Interviewer: The target is the RelE/StbE replicon stabilization toxin: MIWIIVTKDEFERQFRDLTRKDKPLAERLAKAILKLEDNPYLGKPLSYDLSGLWSLRVGKYRIIYEINENEKKVILRAVSHRKKSY

The starting binder is a nanobody: QVQLVESGGGLVQAGGSLRLSCAASGFTVDDYSMAWFRRAPGKEREFVAAISAILGVTYYTDSVKGRFTISRDHAKNTVSLQMNSLRPEDTAVYYCARSNGIVISRNGLAYDYWGQGTRVTVSA

Predicted complex (target, then binder):
């Protein structure tokens, strides 16, 4: 079963910005997205509540997405560099 | 006005090679993820290979890895599939497809524009 990847405008802008001059990063993110195509539950839910958002870490980056089980879609909403916490 | 036209199919003996070409009009091939799918007689359409927008990250189904190469030519605005070491099970109609997304997908439902296909027959 292969899920349908759908990208939102914000994800596409962020993906282009992060990978514009960094093909190794583009390859790592593409591999991660293909894994979500096979199994979107590989990431972690951001909350057990009603948020419905999931996160997959890819090195220093994360992909934020939704899972639509009825339509078998994985909706990629954002990808960003993770900031250090203090 | 978006059109995709495949060419280069034909009859070839097992072990031979063919190069398929997909001529695109109405858009620049570098700006979109592009893919090749195939449909063998009596079977469902299946993913063969894809190349991502912009940076050209490639991905192949396992049965063609090492034998097929997807590439694009900016000057001719084409996407190609070089098929080496062909086998009878590669016999199919091959389709070029374009996604509106920038990432690679193996699912045909992620592709919005399709060519009419080019037939490849590999004889024993």
């Amino acid at each position: 079963m292969i899920w349908i990847i759908v990208t939102k405008d914000e994800f596409e802008r962020q993906f282009r910005d992060l990978t514009r001059k960094d093909k190794p990063l583009a390859e790592r993110l593409a591999k991660a997205i293909l894994k979500l195509e096979d199994n979107p539950y590989l990431g972690k839910p951001l909350s057990y509540d009603l948020s419905g958002l999931w996160s997959l870490r890819v090195g220093k980056y994360r992909i934020i997405y939704e899972i639509n089980e009825n339509e078998k879609k994985v909706i990629l909403r954002a990808v960003s560099h993770r900031k250090k916490s203090y | 006005q978006v059109q995709l036209v495949e060419s280069g199919g034909g009859l070839v003996q097992a072990g031979g090679s063919l190069r398929l070409s997909c001529a695109a009009s109405g858009f620049t091939v570098d700006d979109y993820s592009m893919a090749w799918f195939r449909r063998a007689p009596g079977k469902e359409r299946e993913f063969v290979a894809a190349i991502s927008a912009i940076l050209g990250v490639t991905y192949y189904t396992d049965s063609v890895k090492g034998r097929f190469t997807i590439s694009r030519d900016h000057a001719k605005n084409t996407v190609s599939l070089q098929m080496n070491s062909l086998r009878p099970e590669d016999t199919a109609v091959y389709y070029c497809a374009r996604s509106n997304g920038i990432v690679i997908s193996r699912n045909g439902l992620a592709y919005d524009y399709w060519g009419q296909g080019t037939r490849v027959t590999v004889s024993a």

Where do they meet?

Designer: The binder's CDR2 loop lies against helical target residues from Thr19 to Leu34. CDR3 reaches helical residues between Glu12 and Asp38, plus the target's Ile2 in a loop and Ile4 in a strand. Numbering is sequential along each chain, not an antibody scheme. All structures and outcomes here are computed, not measured.

Interviewer: Binder Arg106 forms salt bridges with target Glu37 and Asp38 and hydrogen-bonds to Leu34's backbone. Where does Arg106His stand against the start, our first incumbent?

Designer: Far behind in predicted binding. Histidine still touches target Leu34, but those bonds go, as does binder Asn107's bond to target Ile2. It is probably too short and too weakly charged for this acidic pair.

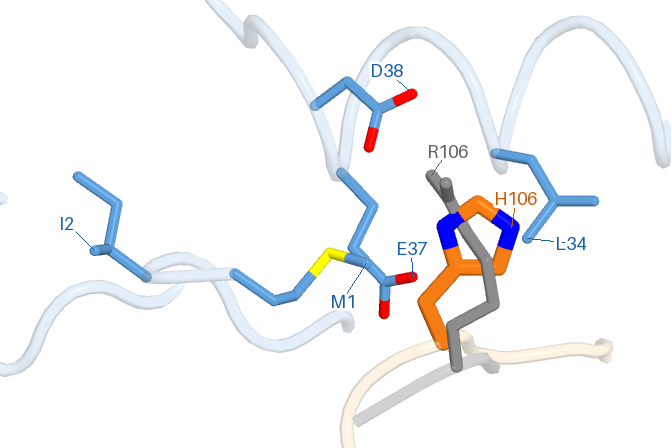
Arg106His, old side chain gray and new orange, with target residues including Leu34, Glu37 and Asp38 in blue. The close-ups each come from a single predicted structure, whose polar contacts are dashed; the text counts only contacts that most of the models share.

Interviewer: Asn100His+Arg106Tyr replaces that arginine and an asparagine that grazes target Glu12. Is it tolerated?

Designer: No, predicted affinity falls sharply. No reliable binding pose emerges, so blaming the missing positive charge is only an inference.

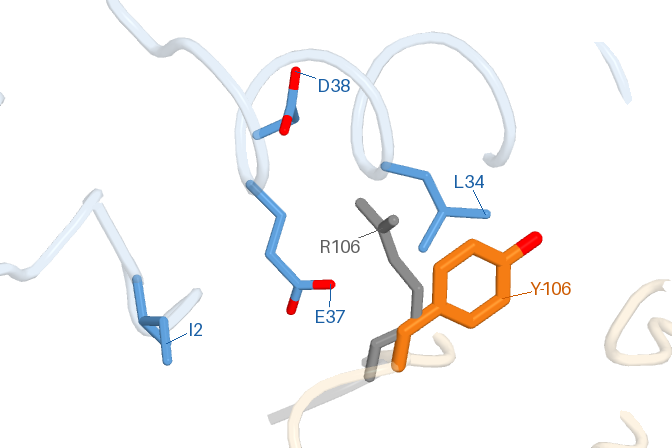
Arg106Tyr with target Ile2, Leu34, Glu37 and Asp38.

Interviewer: Binder Gly56 just brushes target Lys23. What is the net effect of Gly56Trp?

Designer: A loss in predicted binding. Tryptophan makes the same faint contact, so the contacts don't explain it.

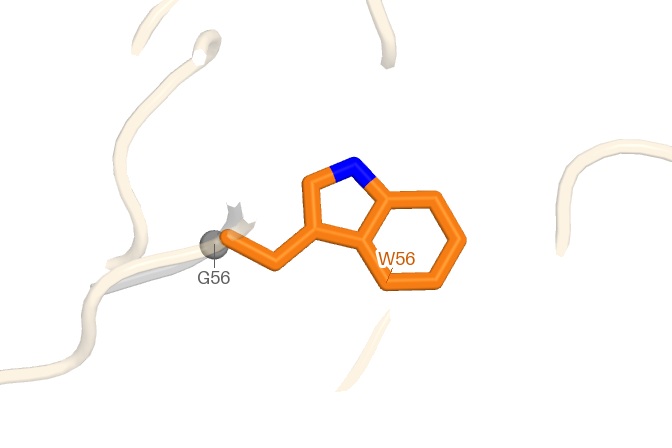
Gly56Trp, with no target residue near enough to draw.

Interviewer: Binder Val57 rests on target Ala26 and Glu27. Where does Val57Lys+Arg106Glu stand, with the salt-bridging arginine also replaced?

Designer: Far behind, as modelled, and in a different pose. Binder Lys57 now pairs with target Glu37, while Glu106 finds no steady partner. Repulsion from the target's acidic pair may contribute.

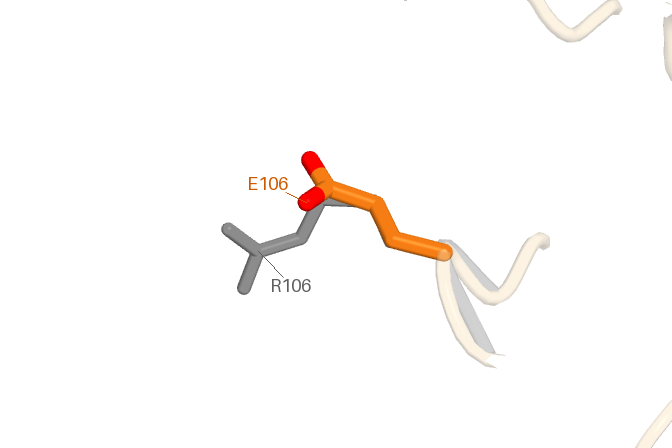
Arg106Glu, with the old binder overlaid on the new pose and no target residue within drawing range.

Interviewer: Binder Ile102 lies against target Glu12, Phe15 and Arg16. Is Ile102Val+Arg106Glu tolerated?

Designer: No, expected affinity drops steeply, and the binder cannot be placed with confidence. The charge reversal is again a suspect, though valine's share is unknown.

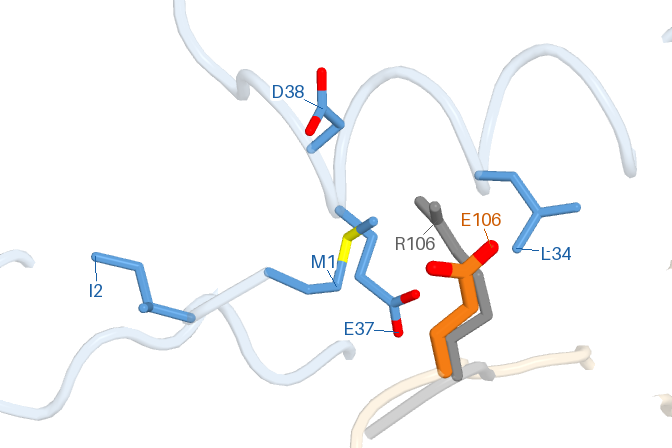
Arg106Glu near target Leu34, Glu37 and Asp38.

Interviewer: Binder Ser105, like Arg106, hydrogen-bonds to target Glu37. What does Ser105Asp+Arg106Asn do overall?

Designer: It brings a large predicted loss, with no dependable pose. Adding an acid and removing a base beside two target carboxylates is probably unfavorable.

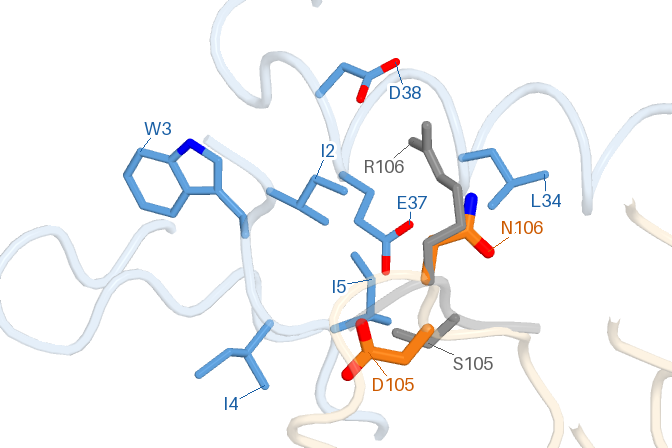
Ser105Asp+Arg106Asn laid onto the earlier pose, near target Ile5, Leu34, Glu37 and Asp38.

Interviewer: Binder Asn107 bonds to the backbone of target Ile2, and binder Ala110 grazes target Ile5. How does Asn107Asp+Ala110Ser compare?

Designer: It is predicted to trail badly. Asp107 touches target Ile2 without the hydrogen bond, and Ser110 skims target Ile4 and Ile5. Aspartate lacks the amide's hydrogen-bond donor, which may matter here.

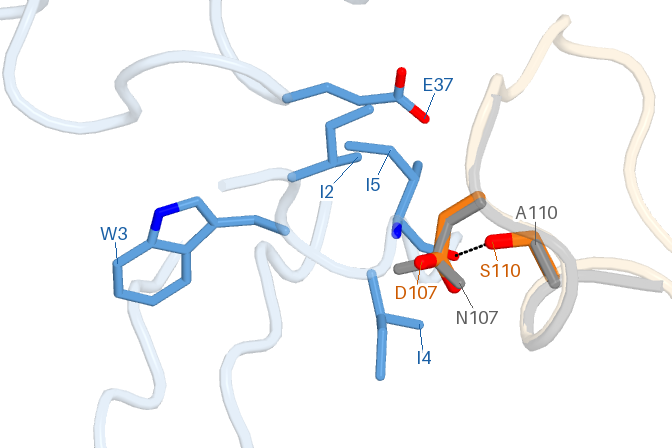
Asn107Asp+Ala110Ser with target Ile2, Trp3, Ile4, Ile5 and Glu37.

Interviewer: Asn100Asp+Ser105Leu changes the light contact with target Glu12 and the hydroxyl bonded to target Glu37. Does affinity survive?

Designer: No, the computed loss is large. Asp100 has no lasting contact, and Leu105 presses against target Ile5 and Glu37. Binder Asn107 gains a backbone bond to that glutamate, but a greasy leucine is probably a poor neighbor for a carboxylate.

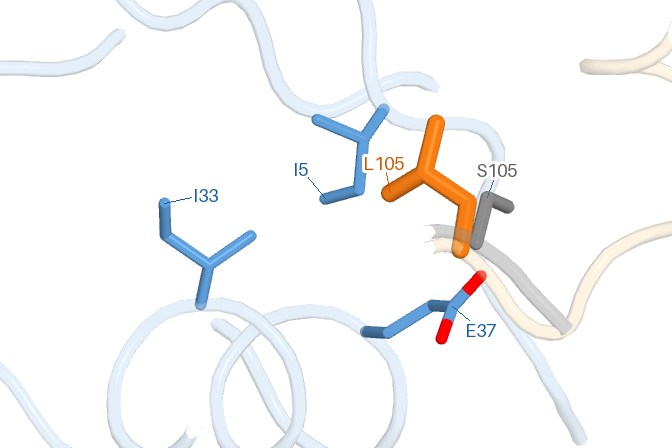
Ser105Leu with target Ile5, Ile33 and Glu37.

Interviewer: Ile102Tyr+Gly108Pro replaces the isoleucine on target Glu12, Phe15 and Arg16, and a glycine with no steady contact. The net effect?

Designer: Essentially none is predicted, so the incumbent stays. Tyr102 keeps target Arg16 and bonds through its backbone to Glu12, but leaves Phe15. Binder Val57 picks up target Lys23, so gains and losses may cancel.

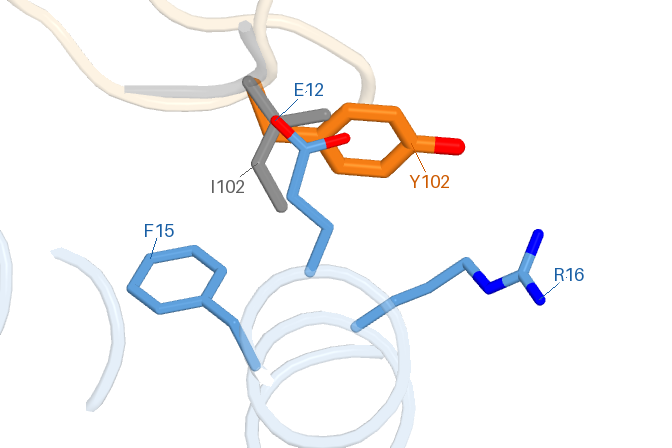
Ile102Tyr with target Glu12, Phe15 and Arg16.

Interviewer: Binder Leu55 sits against target Thr19 and Lys23. Where does Leu55Asp+Asn107Tyr stand, with the amide bonded to target Ile2 also replaced?

Designer: Behind, by prediction. Asp55 hardly reaches target Lys23. Tyr107 trades the backbone bond for packing against target Ile2 and Glu37 and a bond to Asp38. Extra packing by binder Ile54 and Val103 apparently fails to compensate.

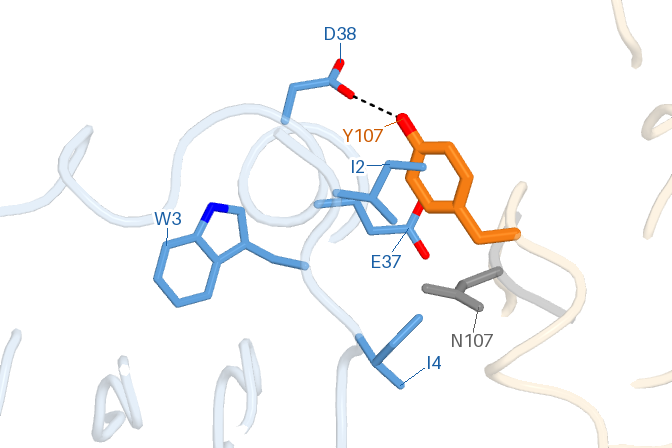
Asn107Tyr with target Ile2, Trp3, Ile4, Glu37 and Asp38.

Interviewer: Is Ile102Lys+Asn107Tyr tolerated? It replaces that same amide and the isoleucine on target Phe15 and Arg16.

Designer: No, modelled affinity is far lower, and the pose is uncertain. Lysine might be repelled by target Arg16, but this mutant cannot separate the two swaps.

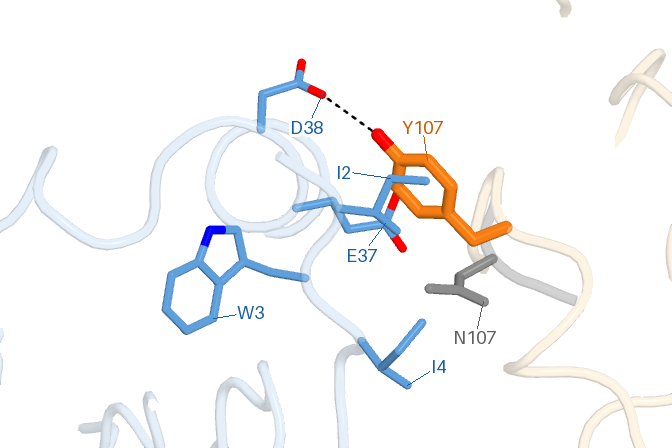
Asn107Tyr near target Ile2, Glu37 and Asp38.

Interviewer: Binder Ser99 has no steady contact, and Ile104 only grazes target Leu34. What is the net effect of Ser99Arg+Ile104Leu?

Designer: A gain in predicted binding, and this mutant becomes the incumbent. Arg99 hydrogen-bonds to the backbone of target Ile5, and Leu104 settles against target Leu34. Arginine's reach, leucine's different branching, or both could be responsible.

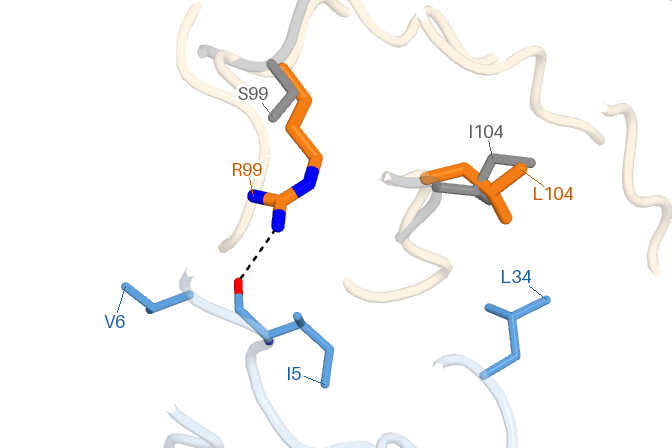
Ser99Arg+Ile104Leu with target Ile5, Val6 and Leu34.

Interviewer: Ser105Tyr replaces only the serine bonded to target Glu37. Where does it stand against the new incumbent?

Designer: Far behind in the predictions, with no trustworthy pose. Together with the aspartate and leucine mutants, that suggests this position suits a small, neutral, polar side chain.

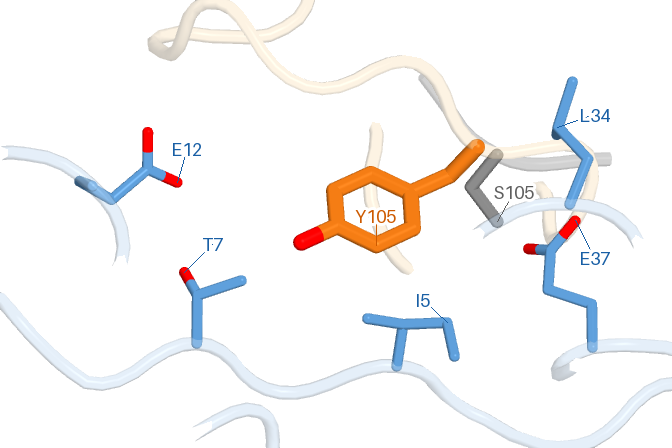
Ser105Tyr near target Ile5, Thr7 and Glu37.

Interviewer: Binder Tyr59 leans on target Leu34. Is Tyr59Asp tolerated?

Designer: Yes, with predicted affinity about unchanged, though it isn't carried forward. Asp59 still touches target Leu34, so the ring seems dispensable. Binder Arg106 loses both salt bridges and its bond to that leucine, and the contacts don't explain why this costs so little.

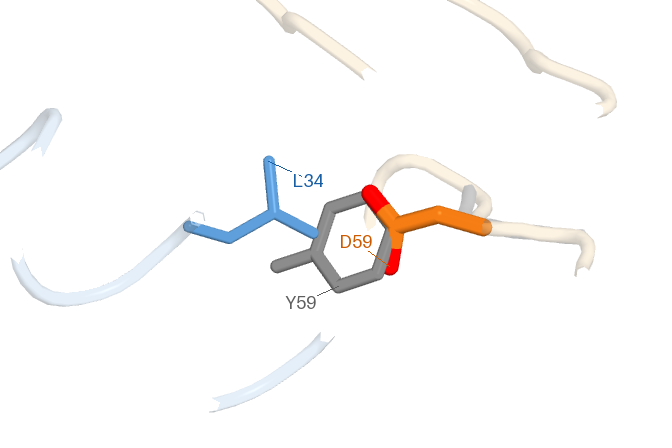
Tyr59Asp with target Leu34.

Interviewer: Binder Leu55 now touches target Thr19 and bonds through its backbone to Lys23, while binder Ala110 brushes target Ile4. What does Leu55Asn+Ala110Ser do overall?

Designer: It gives a predicted gain, and both swaps are kept. Asn55 hydrogen-bonds to target Thr19 and touches Ala26, while Ser110 makes only faint contact. Binder Arg106 adds packing against target Ile2, and binder Asn107 against target Trp3 and Ile4. A neutral amide plausibly suits the threonine's hydroxyl, but neither swap appears alone.

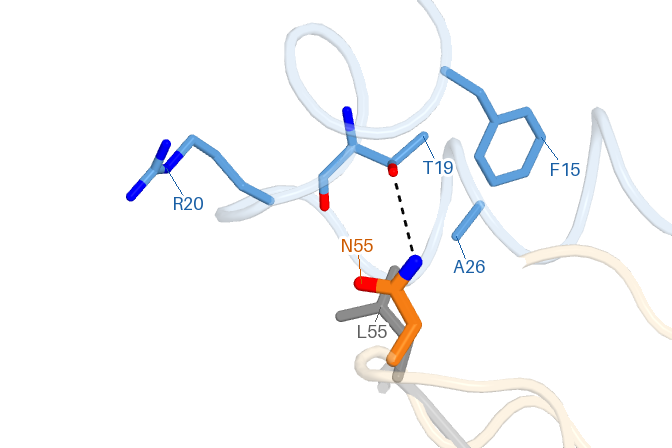
Leu55Asn with target Phe15, Thr19, Arg20 and Ala26.

Interviewer: Asn55Ser+Arg106Tyr changes the partners of target Thr19 and of the acidic pair. How does it compare?

Designer: Far behind in computed binding. Ser55 loses the bond to target Thr19. Tyr106 hydrogen-bonds to target Asp38 but cannot form salt bridges, and binder Ile102 and Asn107 each lose a hydrogen bond. Shorter reach and lost charge may both count.

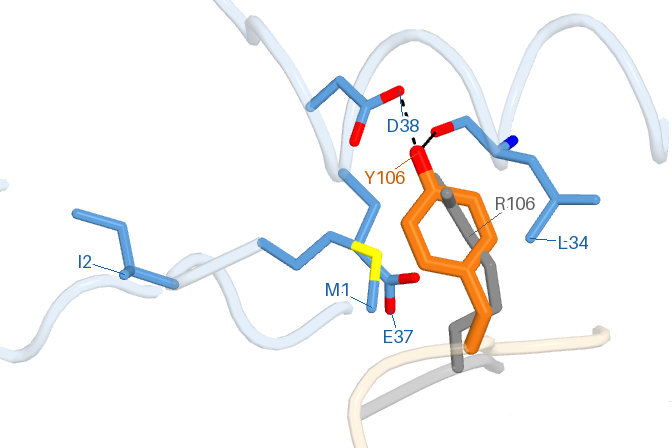
Arg106Tyr near target Leu34, Glu37 and Asp38.

Interviewer: Binder Ala53 has no stable contact with the target. Is Ala53Gly tolerated?

Designer: Yes, and predicted affinity even improves, making this the incumbent. Glycine has no steady contact either, but binder Arg99 gains packing and a hydrogen bond with target Thr7, plus a salt bridge with Glu12. Removing the methyl may let the loops settle differently.

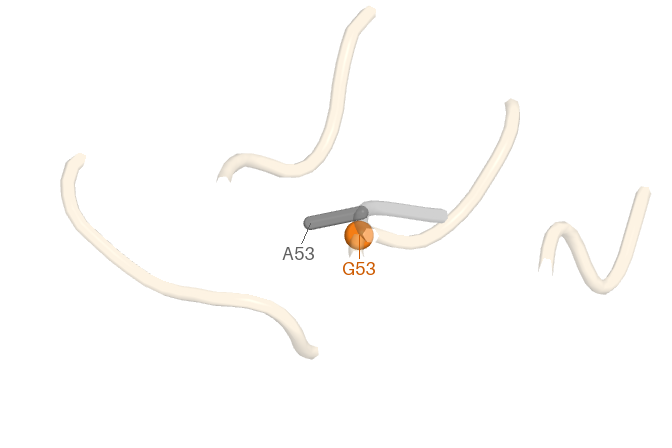
Ala53Gly, with no target residue close enough to show.

Interviewer: Binder Val57 still rests on target Ala26 and Glu27. What is the net effect of Val57Tyr?

Designer: No net effect is predicted, so valine stays. Tyrosine covers target Glu27 and Ala30, apparently exchanging one patch of helix for a comparable one.

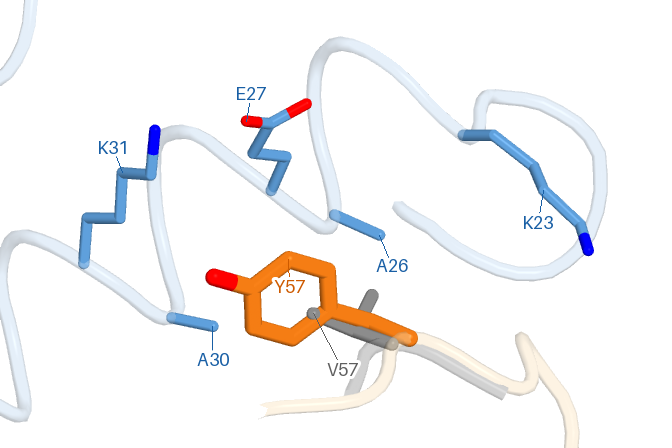
Val57Tyr near target Ala26, Glu27 and Ala30.

Interviewer: Which design ranks highest overall?

Designer: The one carrying Ala53Gly+Leu55Asn+Ser99Arg+Ile104Leu+Ala110Ser. It is predicted to bind far better than the start, with a confidently modelled interface.

Its sequence is: QVQLVESGGGLVQAGGSLRLSCAASGFTVDDYSMAWFRRAPGKEREFVAAISGINGVTYYTDSVKGRFTISRDHAKNTVSLQMNSLRPEDTAVYYCARRNGIVLSRNGLSYDYWGQGTRVTVSA

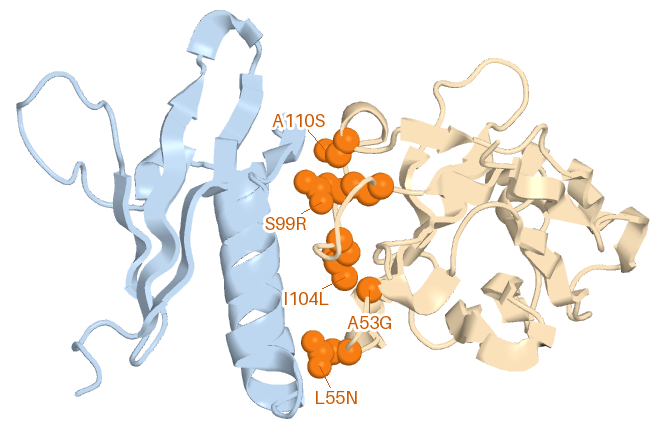
The whole final complex, target pale blue and binder pale orange, with side chains that differ from the start as orange spheres.

Interviewer: What does this target want from a binder?

Designer: The predictions favor arginine at binder position 106, facing target Glu37 and Asp38, with a small hydroxyl at 105. They favor hydrogen bonds to the target's backbone at Ile2, Trp3 and Ile5, supplied by binder Asn107, Arg99 and Ser110. With glycine at binder position 53, Arg99 also reaches target Thr7 and Glu12.

Hydrophobic side chains cover the helical surface: binder Ile102 and Val103 on target Phe15, and binder Leu104 on target Leu34. A neutral amide at binder position 55 suits target Thr19, while binder positions 57 and 59 allow some variation.

The predictions argue against replacing binder Arg106, putting bulk at 105 or placing tryptophan at 56. Mutants with an acid at 105, 106 or 107 also fare badly, though each carries a second swap.